A phenylalanine at the very end of the target chain marks this binding site. It belongs to a flexible-looking tail that lies beside a stretch of helical surface rich in leucine and isoleucine. The target is a metal-dependent transcriptional regulator from Longicatena caecimuris, or possibly one domain of it, and the binder is a helical minibinder of 93 residues.

Target sequence: MANTNANKLSASHIRYLLVLKKLAASDLGVRSVELASELGVSKPSVCNMLCVLAEMKLVDKQPRSIVYLTQAGNQMAEKYSEYYDAVFAILTKYISQNCIAPEAVCSLIAEMTEDSLEELCFSITNKANETKIF

Starting binder: SWTEADFAEVERVTRIYIRYQKVLVRKIRAREAAIASGRGTEETRRELRETKEYLRELIERVYRGLQQVPVTPKNRETQEENYEALRENAKVL

Structure prediction before any mutation:
Amino acid sequence: MANTNANKLSASHIRYLLVLKKLAASDLGVRSVELASELGVSKPSVCNMLCVLAEMKLVDKQPRSIVYLTQAGNQMAEKYSEYYDAVFAILTKYISQNCIAPEAVCSLIAEMTEDSLEELCFSITNKANETKIF
Amino acid sequence: SWTEADFAEVERVTRIYIRYQKVLVRKIRAREAAIASGRGTEETRRELRETKEYLRELIERVYRGLQQVPVTPKNRETQEENYEALRENAKVL
Repeated sequence: MANTNANKLSASHIRYLLVLKKLAASDLGVRSVELASELGVSKPSVCNMLCVLAEMKLVDKQPRSIVYLTQAGNQMAEKYSEYYDAVFAILTKYISQNCIAPEAVCSLIAEMTEDSLEELCFSITNKANETKIF
Repeated sequence: SWTEADFAEVERVTRIYIRYQKVLVRKIRAREAAIASGRGTEETRRELRETKEYLRELIERVYRGLQQVPVTPKNRETQEENYEALRENAKVL
């Protein structure tokens, strides 16, 4: 049974996927040193997390410390990018975007169910109801 | 006037704001613990002050927003829970 739904991504898993998606400008892959720099963490920490993500089949580790998102990893990163953007849009109504901590948004997303996140994305996309307050 | 859809949307948005506040509370608690244990830097102290100010502003805005929601028998318990959550989150300020 290789197809466990990784529905319980941690905030750290989400953060890594989003940063990998951001840094992957094309098909060149991402060097682990770039990832460490962007995340502000040590290279050993990056190495450990990339091993975890590889076990989840979300990344493909290549020689010379290059990493690619797999097809599943790309799909997951796209899904969580949509979740991130939806939560971010709500939060920026009253909080300057410069004051929003990406790690805090990822922590919030990790605590929400996928059904709640999908409902939020649907609500924002439709513009059917502007919120009467806020 | 308020429709069922209006109430549902406000409840959804309110839940997002309150959950985000709880994340900020945890980050505040972590920074306070670091400072208390001698691991805090000047950046840690600056980030703590900034996070508390943002949390205060967010709590105030959600509180004012909730006051505009008509209270009905259907939403009374949820409204009470939302106000209690705001008060709980404010304790770190």

Every structure and binding effect described here is computed rather than measured.

The binder's first helix runs along the site, with I16, Y17 and Y20 against the target's hydrophobic residues, while its second helix meets target Y94, I95, C99, I133 and the terminal F134. Each step makes several substitutions in the parent, the best design so far, and is judged against it.

## Step 1: D6Q+Q68W

Binder D6 forms a salt bridge with target K132, and binder Q68 rests on target I133. The predicted effect of D6Q+Q68W on binding is detrimental, so the parent stays. The variant has no reliable placement on the target. Lost charge or added bulk beside the tail could be responsible, but we cannot separate them.

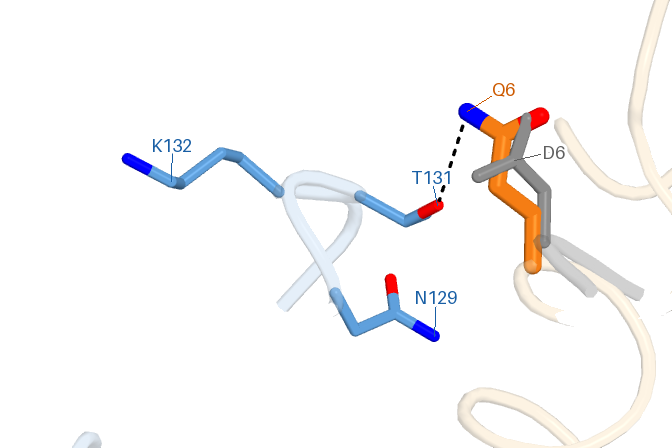
D6Q near target N129, T131 and K132, with the old side chain gray, the new one orange and the target's residues blue. The close-ups each come from a single predicted structure, whose polar contacts are dashed; the text follows the consensus of the predictions, so the two can differ.

## Step 2: W2L+E9K+R19L

Binder W2 covers target K132 and I133, E9 hydrogen-bonds to target S123 and touches T131, and R19 leans on target L108. Modeled together, these substitutions appear to impair binding and are dropped. The binding arrangement becomes uncertain, leaving no contacts to explain the loss.

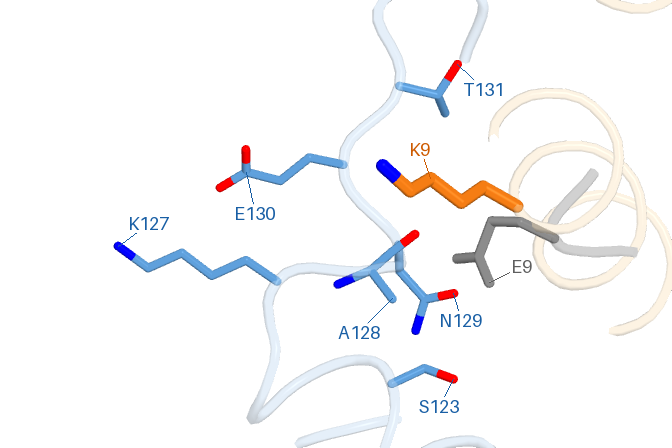
E9K beside target S123, K127 and T131.

## Step 3: D6E+R12Y+Y54F

Besides the bridge from D6 to target K132, this step involves binder R12, which pairs with target E119 and touches L120, and binder Y54, which meets target C99. The variant is predicted to match the parent, which we keep. E6 preserves the bridge, Y12 only grazes target E119 and S123, and F54 reaches both I95 and C99. Either the E119 pairing matters little or other gains offset it.

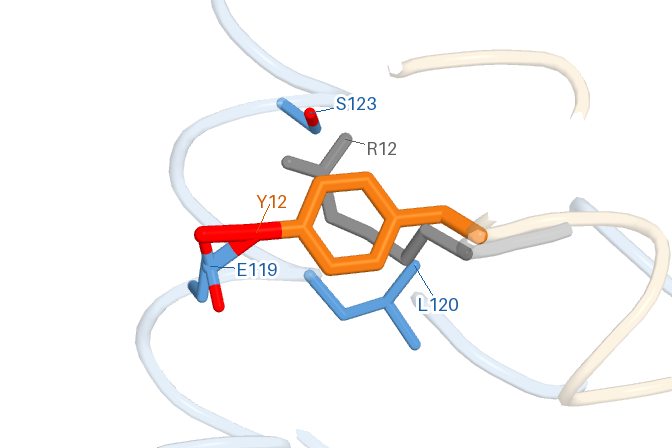
R12Y with target E119, L120 and S123.

## Step 4: V10A+R61E

Binder V10 sits against target I133, and binder R61 against target Y94. In the prediction, V10A+R61E seems to hurt binding and is set aside. A10 still touches I133, now joined by binder V69, while E61 only brushes target Y94 and F134. Alanine offers less nonpolar surface than valine, so looser packing on the tail is a plausible cause.

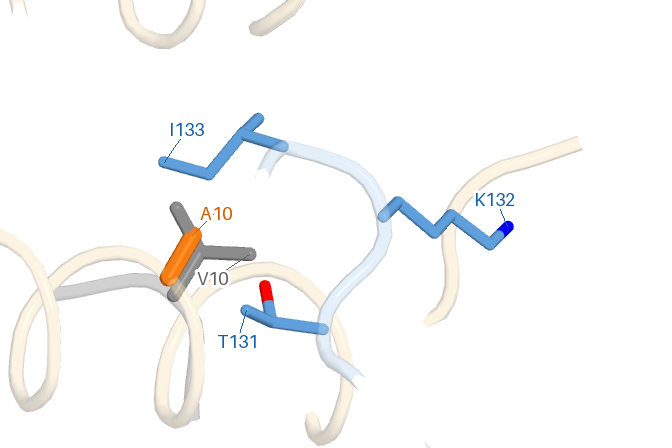
V10A next to target T131, K132 and I133.

## Step 5: D6N+E9D

Both binder acids face the tail, D6 at target K132 and E9 at T131 and nearby S123. The computed effect of D6N+E9D is detrimental, and the parent stands. No dependable complex emerges. Removing one charge and shortening the reach of another look like modest changes, but chemical similarity does not guarantee a similar prediction.

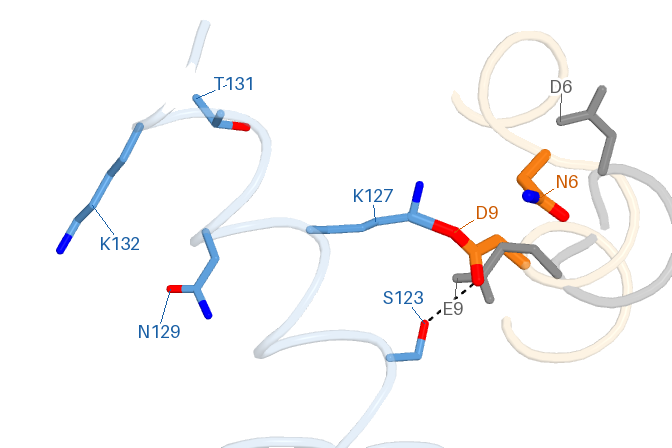
E9D and D6N near target S123, T131 and K132.

## Step 6: I16L+R61E

Binder I16 nestles among target I90, M112 and L120, and R61 lies on target Y94. The modeled pair appears to leave binding unaffected and is not adopted. L16 trades L120 for target L108, suggesting that this greasy patch accepts either branching pattern. E61 keeps its contact with Y94, which makes V10A the likelier culprit in step 4.

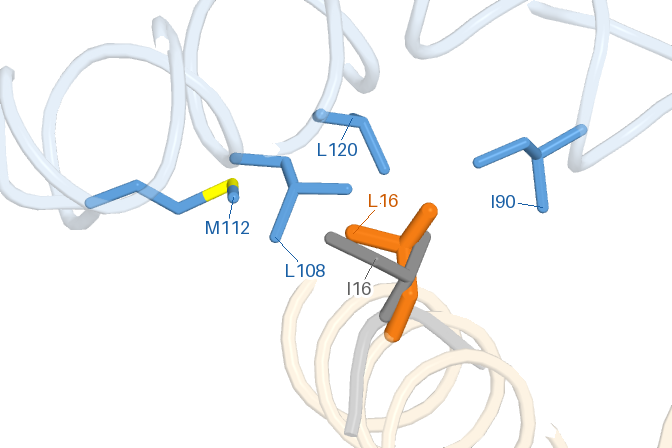
I16L among target I90, L108, M112 and L120.

## Step 7: R19H+V23K+Q68F

Binder R19 touches target L108, V23 fits against target A104, S107 and L108, and Q68 meets I133. The variant is predicted to underperform the parent by a wide margin and is discarded. Its position on the target is unresolved. A long, charged lysine probably suits the close, largely nonpolar space at position 23 poorly, though the other substitutions may contribute.

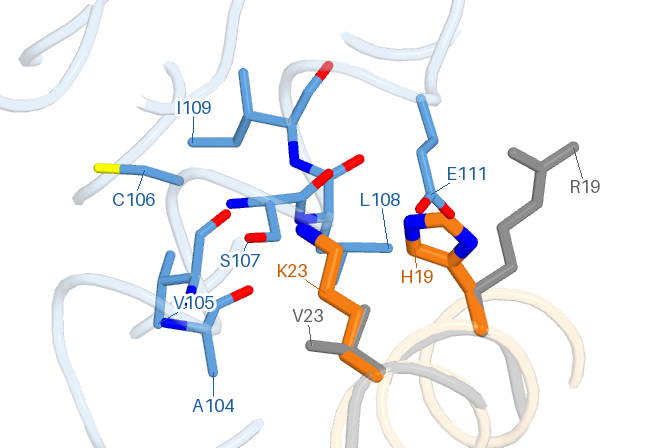
V23K and R19H near target A104, S107 and L108, with the variant overlaid on the parent's pose.

## Step 8: W2E+Q68V

Binder W2 and Q68 both contact target I133, and W2 also covers K132. By computation, W2E+Q68V seems to hurt binding badly, so the parent remains. There is no trustworthy bound structure to inspect. Glutamate might complement a lysine, but it cannot supply tryptophan's broad nonpolar face, which may be part of the cost.

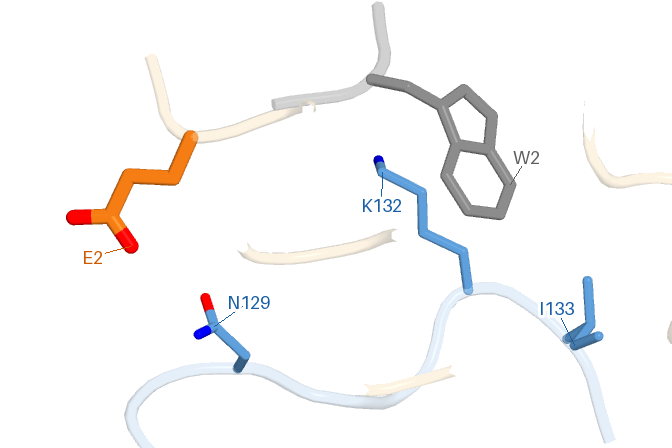
W2E near target K132 and I133, with the variant overlaid on the parent's pose.

## Step 9: A5V+E9T

Binder A5 has no lasting target contact, whereas E9 engages target S123 and T131. The predicted effect of A5V+E9T is strongly detrimental, and neither is retained. The model cannot settle on a placement. Valine and threonine both branch close to the backbone, which helices tend to disfavor, so a less stable first helix is one possible reason.

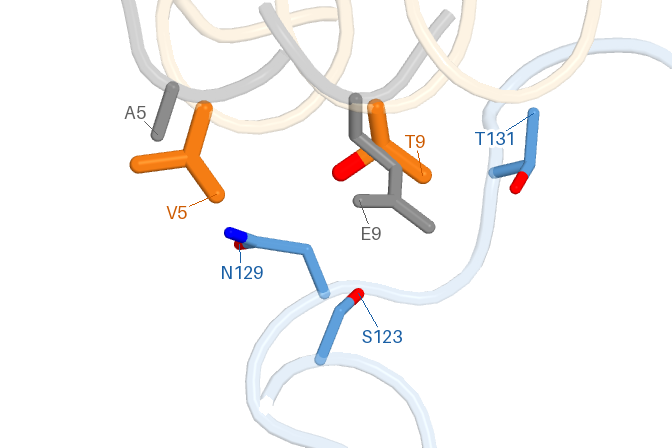
E9T and A5V near target S123, N129 and T131, with the variant overlaid on the parent's pose.

## Step 10: D6E+Q68K+R76E

Binder D6 pairs with target K132, Q68 touches target I133, and R76, on the third helix, has no steady partner. As modeled, the combination appears to leave binding unchanged, and we keep the parent. K68 still meets I133, presumably through its methylene chain, and E76 stays clear. E6 loses steady contact with K132, so that bridge seems dispensable here.

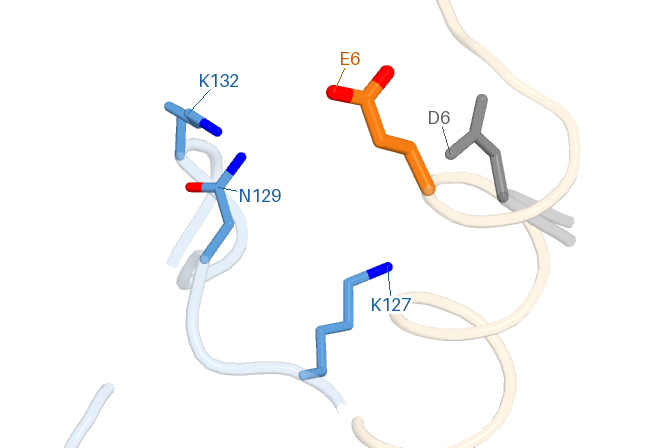
D6E near target K127, N129 and K132.

## Step 11: A5L+V13I

Binder A5 makes no regular contact, and V13 rests on target F134. The binder with A5L+V13I is expected to match the parent and does not replace it. L5 remains free, I13 shifts to target I90, and binder I16 and R19 pick up target L108 and M112, respectively. Meanwhile W2 and D6 lose packing against the tail. Gains in the middle may balance losses at the end.

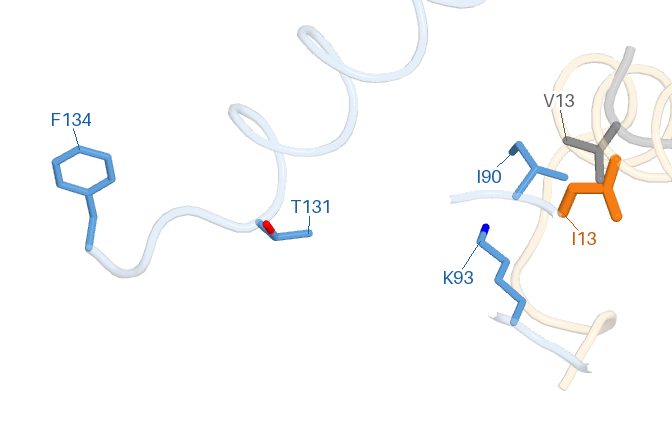
V13I with target I90, T131 and F134.

## Step 12: V23A+R26F+Q68I

Binder V23 contacts target A104, S107 and L108, R26 forms a salt bridge with target E111, and Q68 touches I133. This set seems to hurt predicted binding and is dropped. I68 keeps its contact, but A23 reaches only A104 and F26 finds no stable partner. A new hydrogen bond from binder Y20 to the backbone of target A101 apparently cannot repay the lost packing and charge pairing.

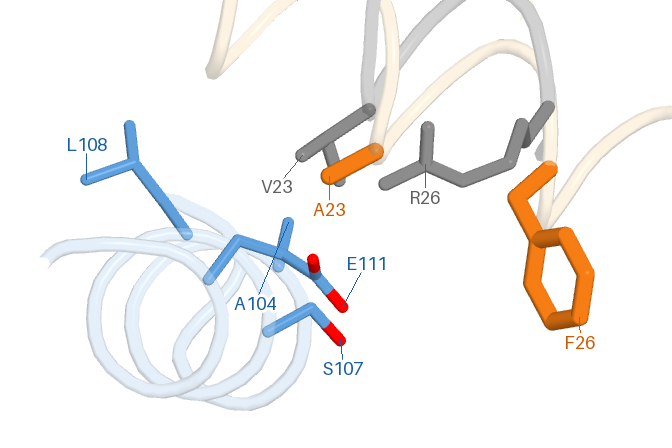
V23A and R26F facing target A104, S107, L108 and E111.

## Step 13: K27R+E53A+Y54E

Binder K27 lies on target A104, E53 has no steady contact, and Y54 touches target C99. The computed effect of K27R+E53A+Y54E is favorable, and this becomes the parent. R27 stays on A104, A53 remains free, and E54 touches target I95 as well as C99, while binder V62 loses F134. These contacts do not clearly explain the gain, and no single substitution can claim it.

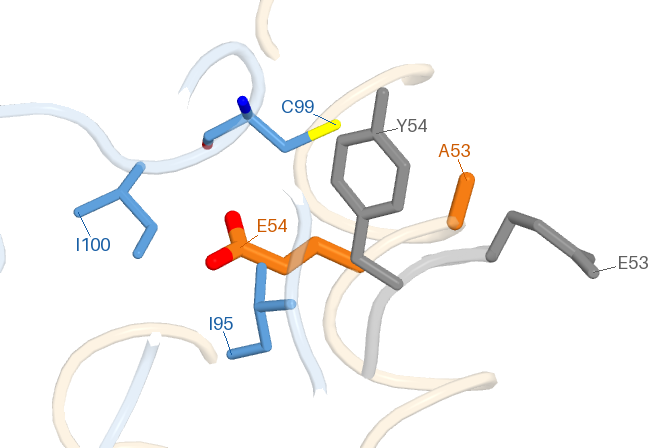
Y54E and E53A near target I95, C99 and I100.

## Step 14: R19K+V23A+E57L

In this parent, binder R19 skims target L108, E111 and M112, V23 holds target A104, S107 and L108, and E57 grazes Y94. The modeled substitutions appear to impair binding severely and are not kept. K19 settles on L108 and M112, binder R27 gains a salt bridge with target E103, and L57 has no regular contact. A23 again retains only A104, which suggests that valine's extra bulk matters.

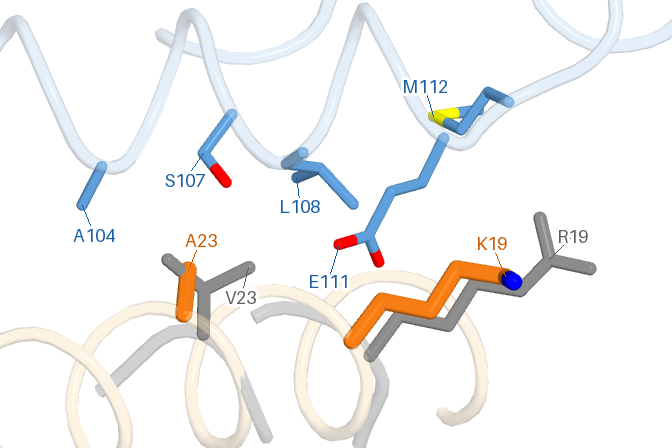
V23A and R19K with target A104, S107, L108 and M112.

## Step 15: F7Y+R61E

Binder F7 has no consistent target contact, and R61 lies against target Y94. The binder with F7Y+R61E is predicted to outbind the parent and takes its place. Y7 stays off the target and E61 remains on Y94, while binder E9 regains its hydrogen bond to target S123 and I16 its contact with M112. The benefit may be indirect, since R61E has now accompanied a loss, a tie and a gain.

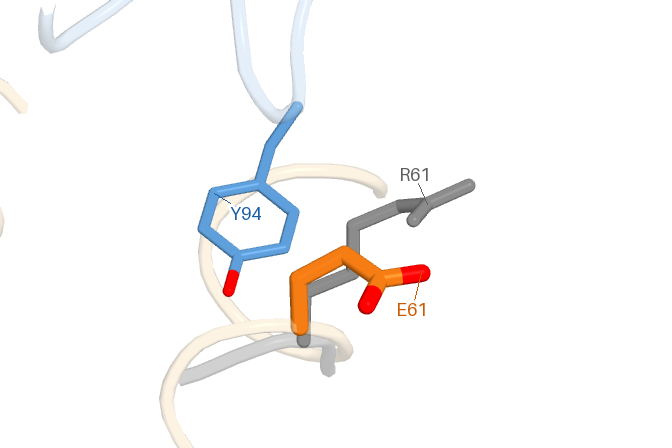
R61E against target Y94.

## Step 16: D6E+E54L

Binder D6 pairs with target K132, and E54 now rests on target I95. In the model, D6E+E54L seems to hurt binding sharply, so the parent stays. E6 keeps the bridge, but L54 touches C99 instead of I95, and binder S1 loses a backbone hydrogen bond to K132. Because D6E appears in two earlier ties, suspicion falls mainly on the leucine.

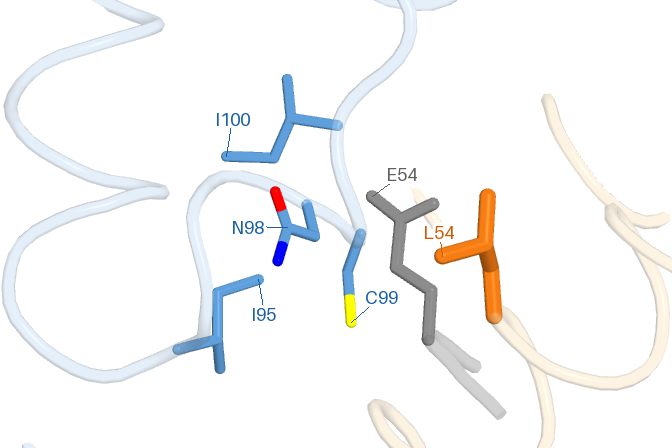
E54L near target I95, N98 and C99.

## Step 17: E9N+E54V

Binder E9 hydrogen-bonds to target S123 and touches T131, while E54 contacts target I95. The predicted effect of E9N+E54V is favorable, and both are carried forward. N9 keeps only T131, so the S123 bond seems unnecessary. V54 stays on I95, a natural partner for a compact hydrocarbon. Binder R19 and Y20 gain target L108 and V105, respectively, as I16 loses L120. Better overall seating may explain the result.

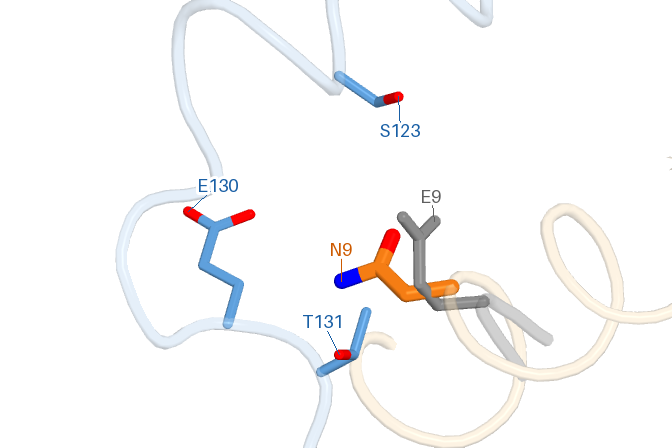
E9N beside target S123, E130 and T131.

## Step 18: R12A+R19V+V23E

Binder R12 pairs with target E119 and hydrogen-bonds to S123, R19 touches target L108, and V23 fits against A104, S107 and L108. Modeled together, the substitutions appear to impair binding greatly and are rejected. V19 keeps L108, but A12 loses steady contact and E23 scarcely reaches A104. Binder Y20 and R27 also lose packing. An acid on this nonpolar patch is a likely liability, perhaps compounded by losing R12.

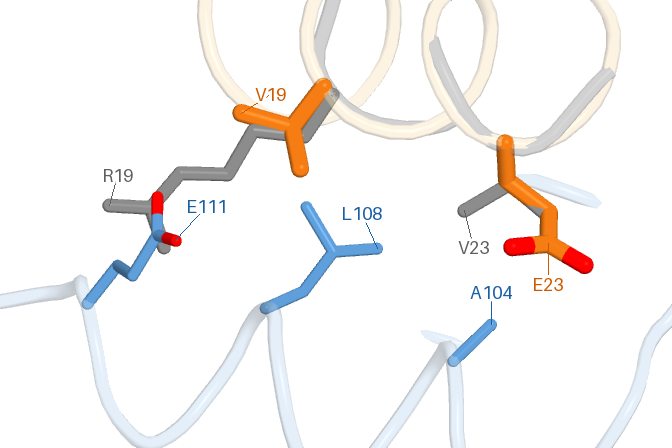
V23E and R19V near target A104, L108 and E111, with the parent overlaid on the variant's pose.

## What the target wants

The best design comes from step 17 and differs from the start by F7Y+E9N+K27R+E53A+Y54V+R61E. Its predicted binding is far better than that of the starting binder, and its interface is modeled with confidence.

Final binder: SWTEADYANVERVTRIYIRYQKVLVRRIRAREAAIASGRGTEETRRELRETKAVLRELIEEVYRGLQQVPVTPKNRETQEENYEALRENAKVL

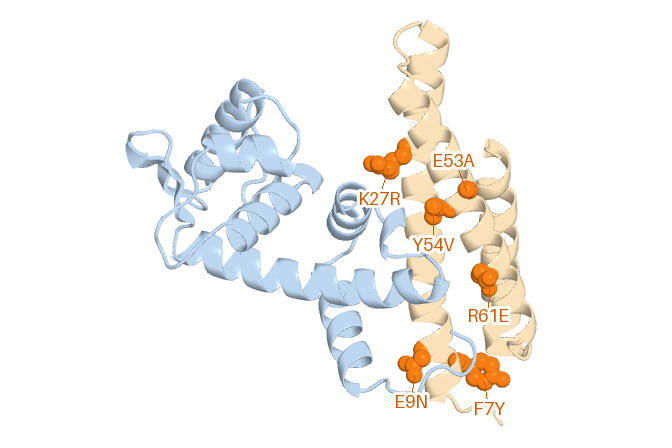
The final complex, with the target pale blue, the binder pale orange and side chains that differ from the start as orange spheres.

The predictions favor a hydrophobic stripe along the binder's first helix. Positions 13 and 16 take branched aliphatic side chains, facing target I90, F134 and M112. Binder Y17 lies against target I90, L91, Y94 and F134 and hydrogen-bonds to the I90 backbone, while Y20 spans L91, I95, A104, V105 and L108. Both tyrosines look central, though neither is varied. Valine is favored at position 23, since every variant with alanine, lysine or glutamate there fares worse.

Around this stripe, the favored designs keep binder W2, D6 and V10 on target K132 and I133, R19 on L108, and R12 and R26 opposite E119 and E111. Binder position 9 accepts glutamate or asparagine, and position 54 does well with a side chain that reaches target I95, such as valine.

The predictions argue against shrinking or charging binder position 23, replacing W2, or putting hydrophobic residues at position 68, where glutamine and lysine are tolerated. Each of these preferences is inferred from substitutions made in combination.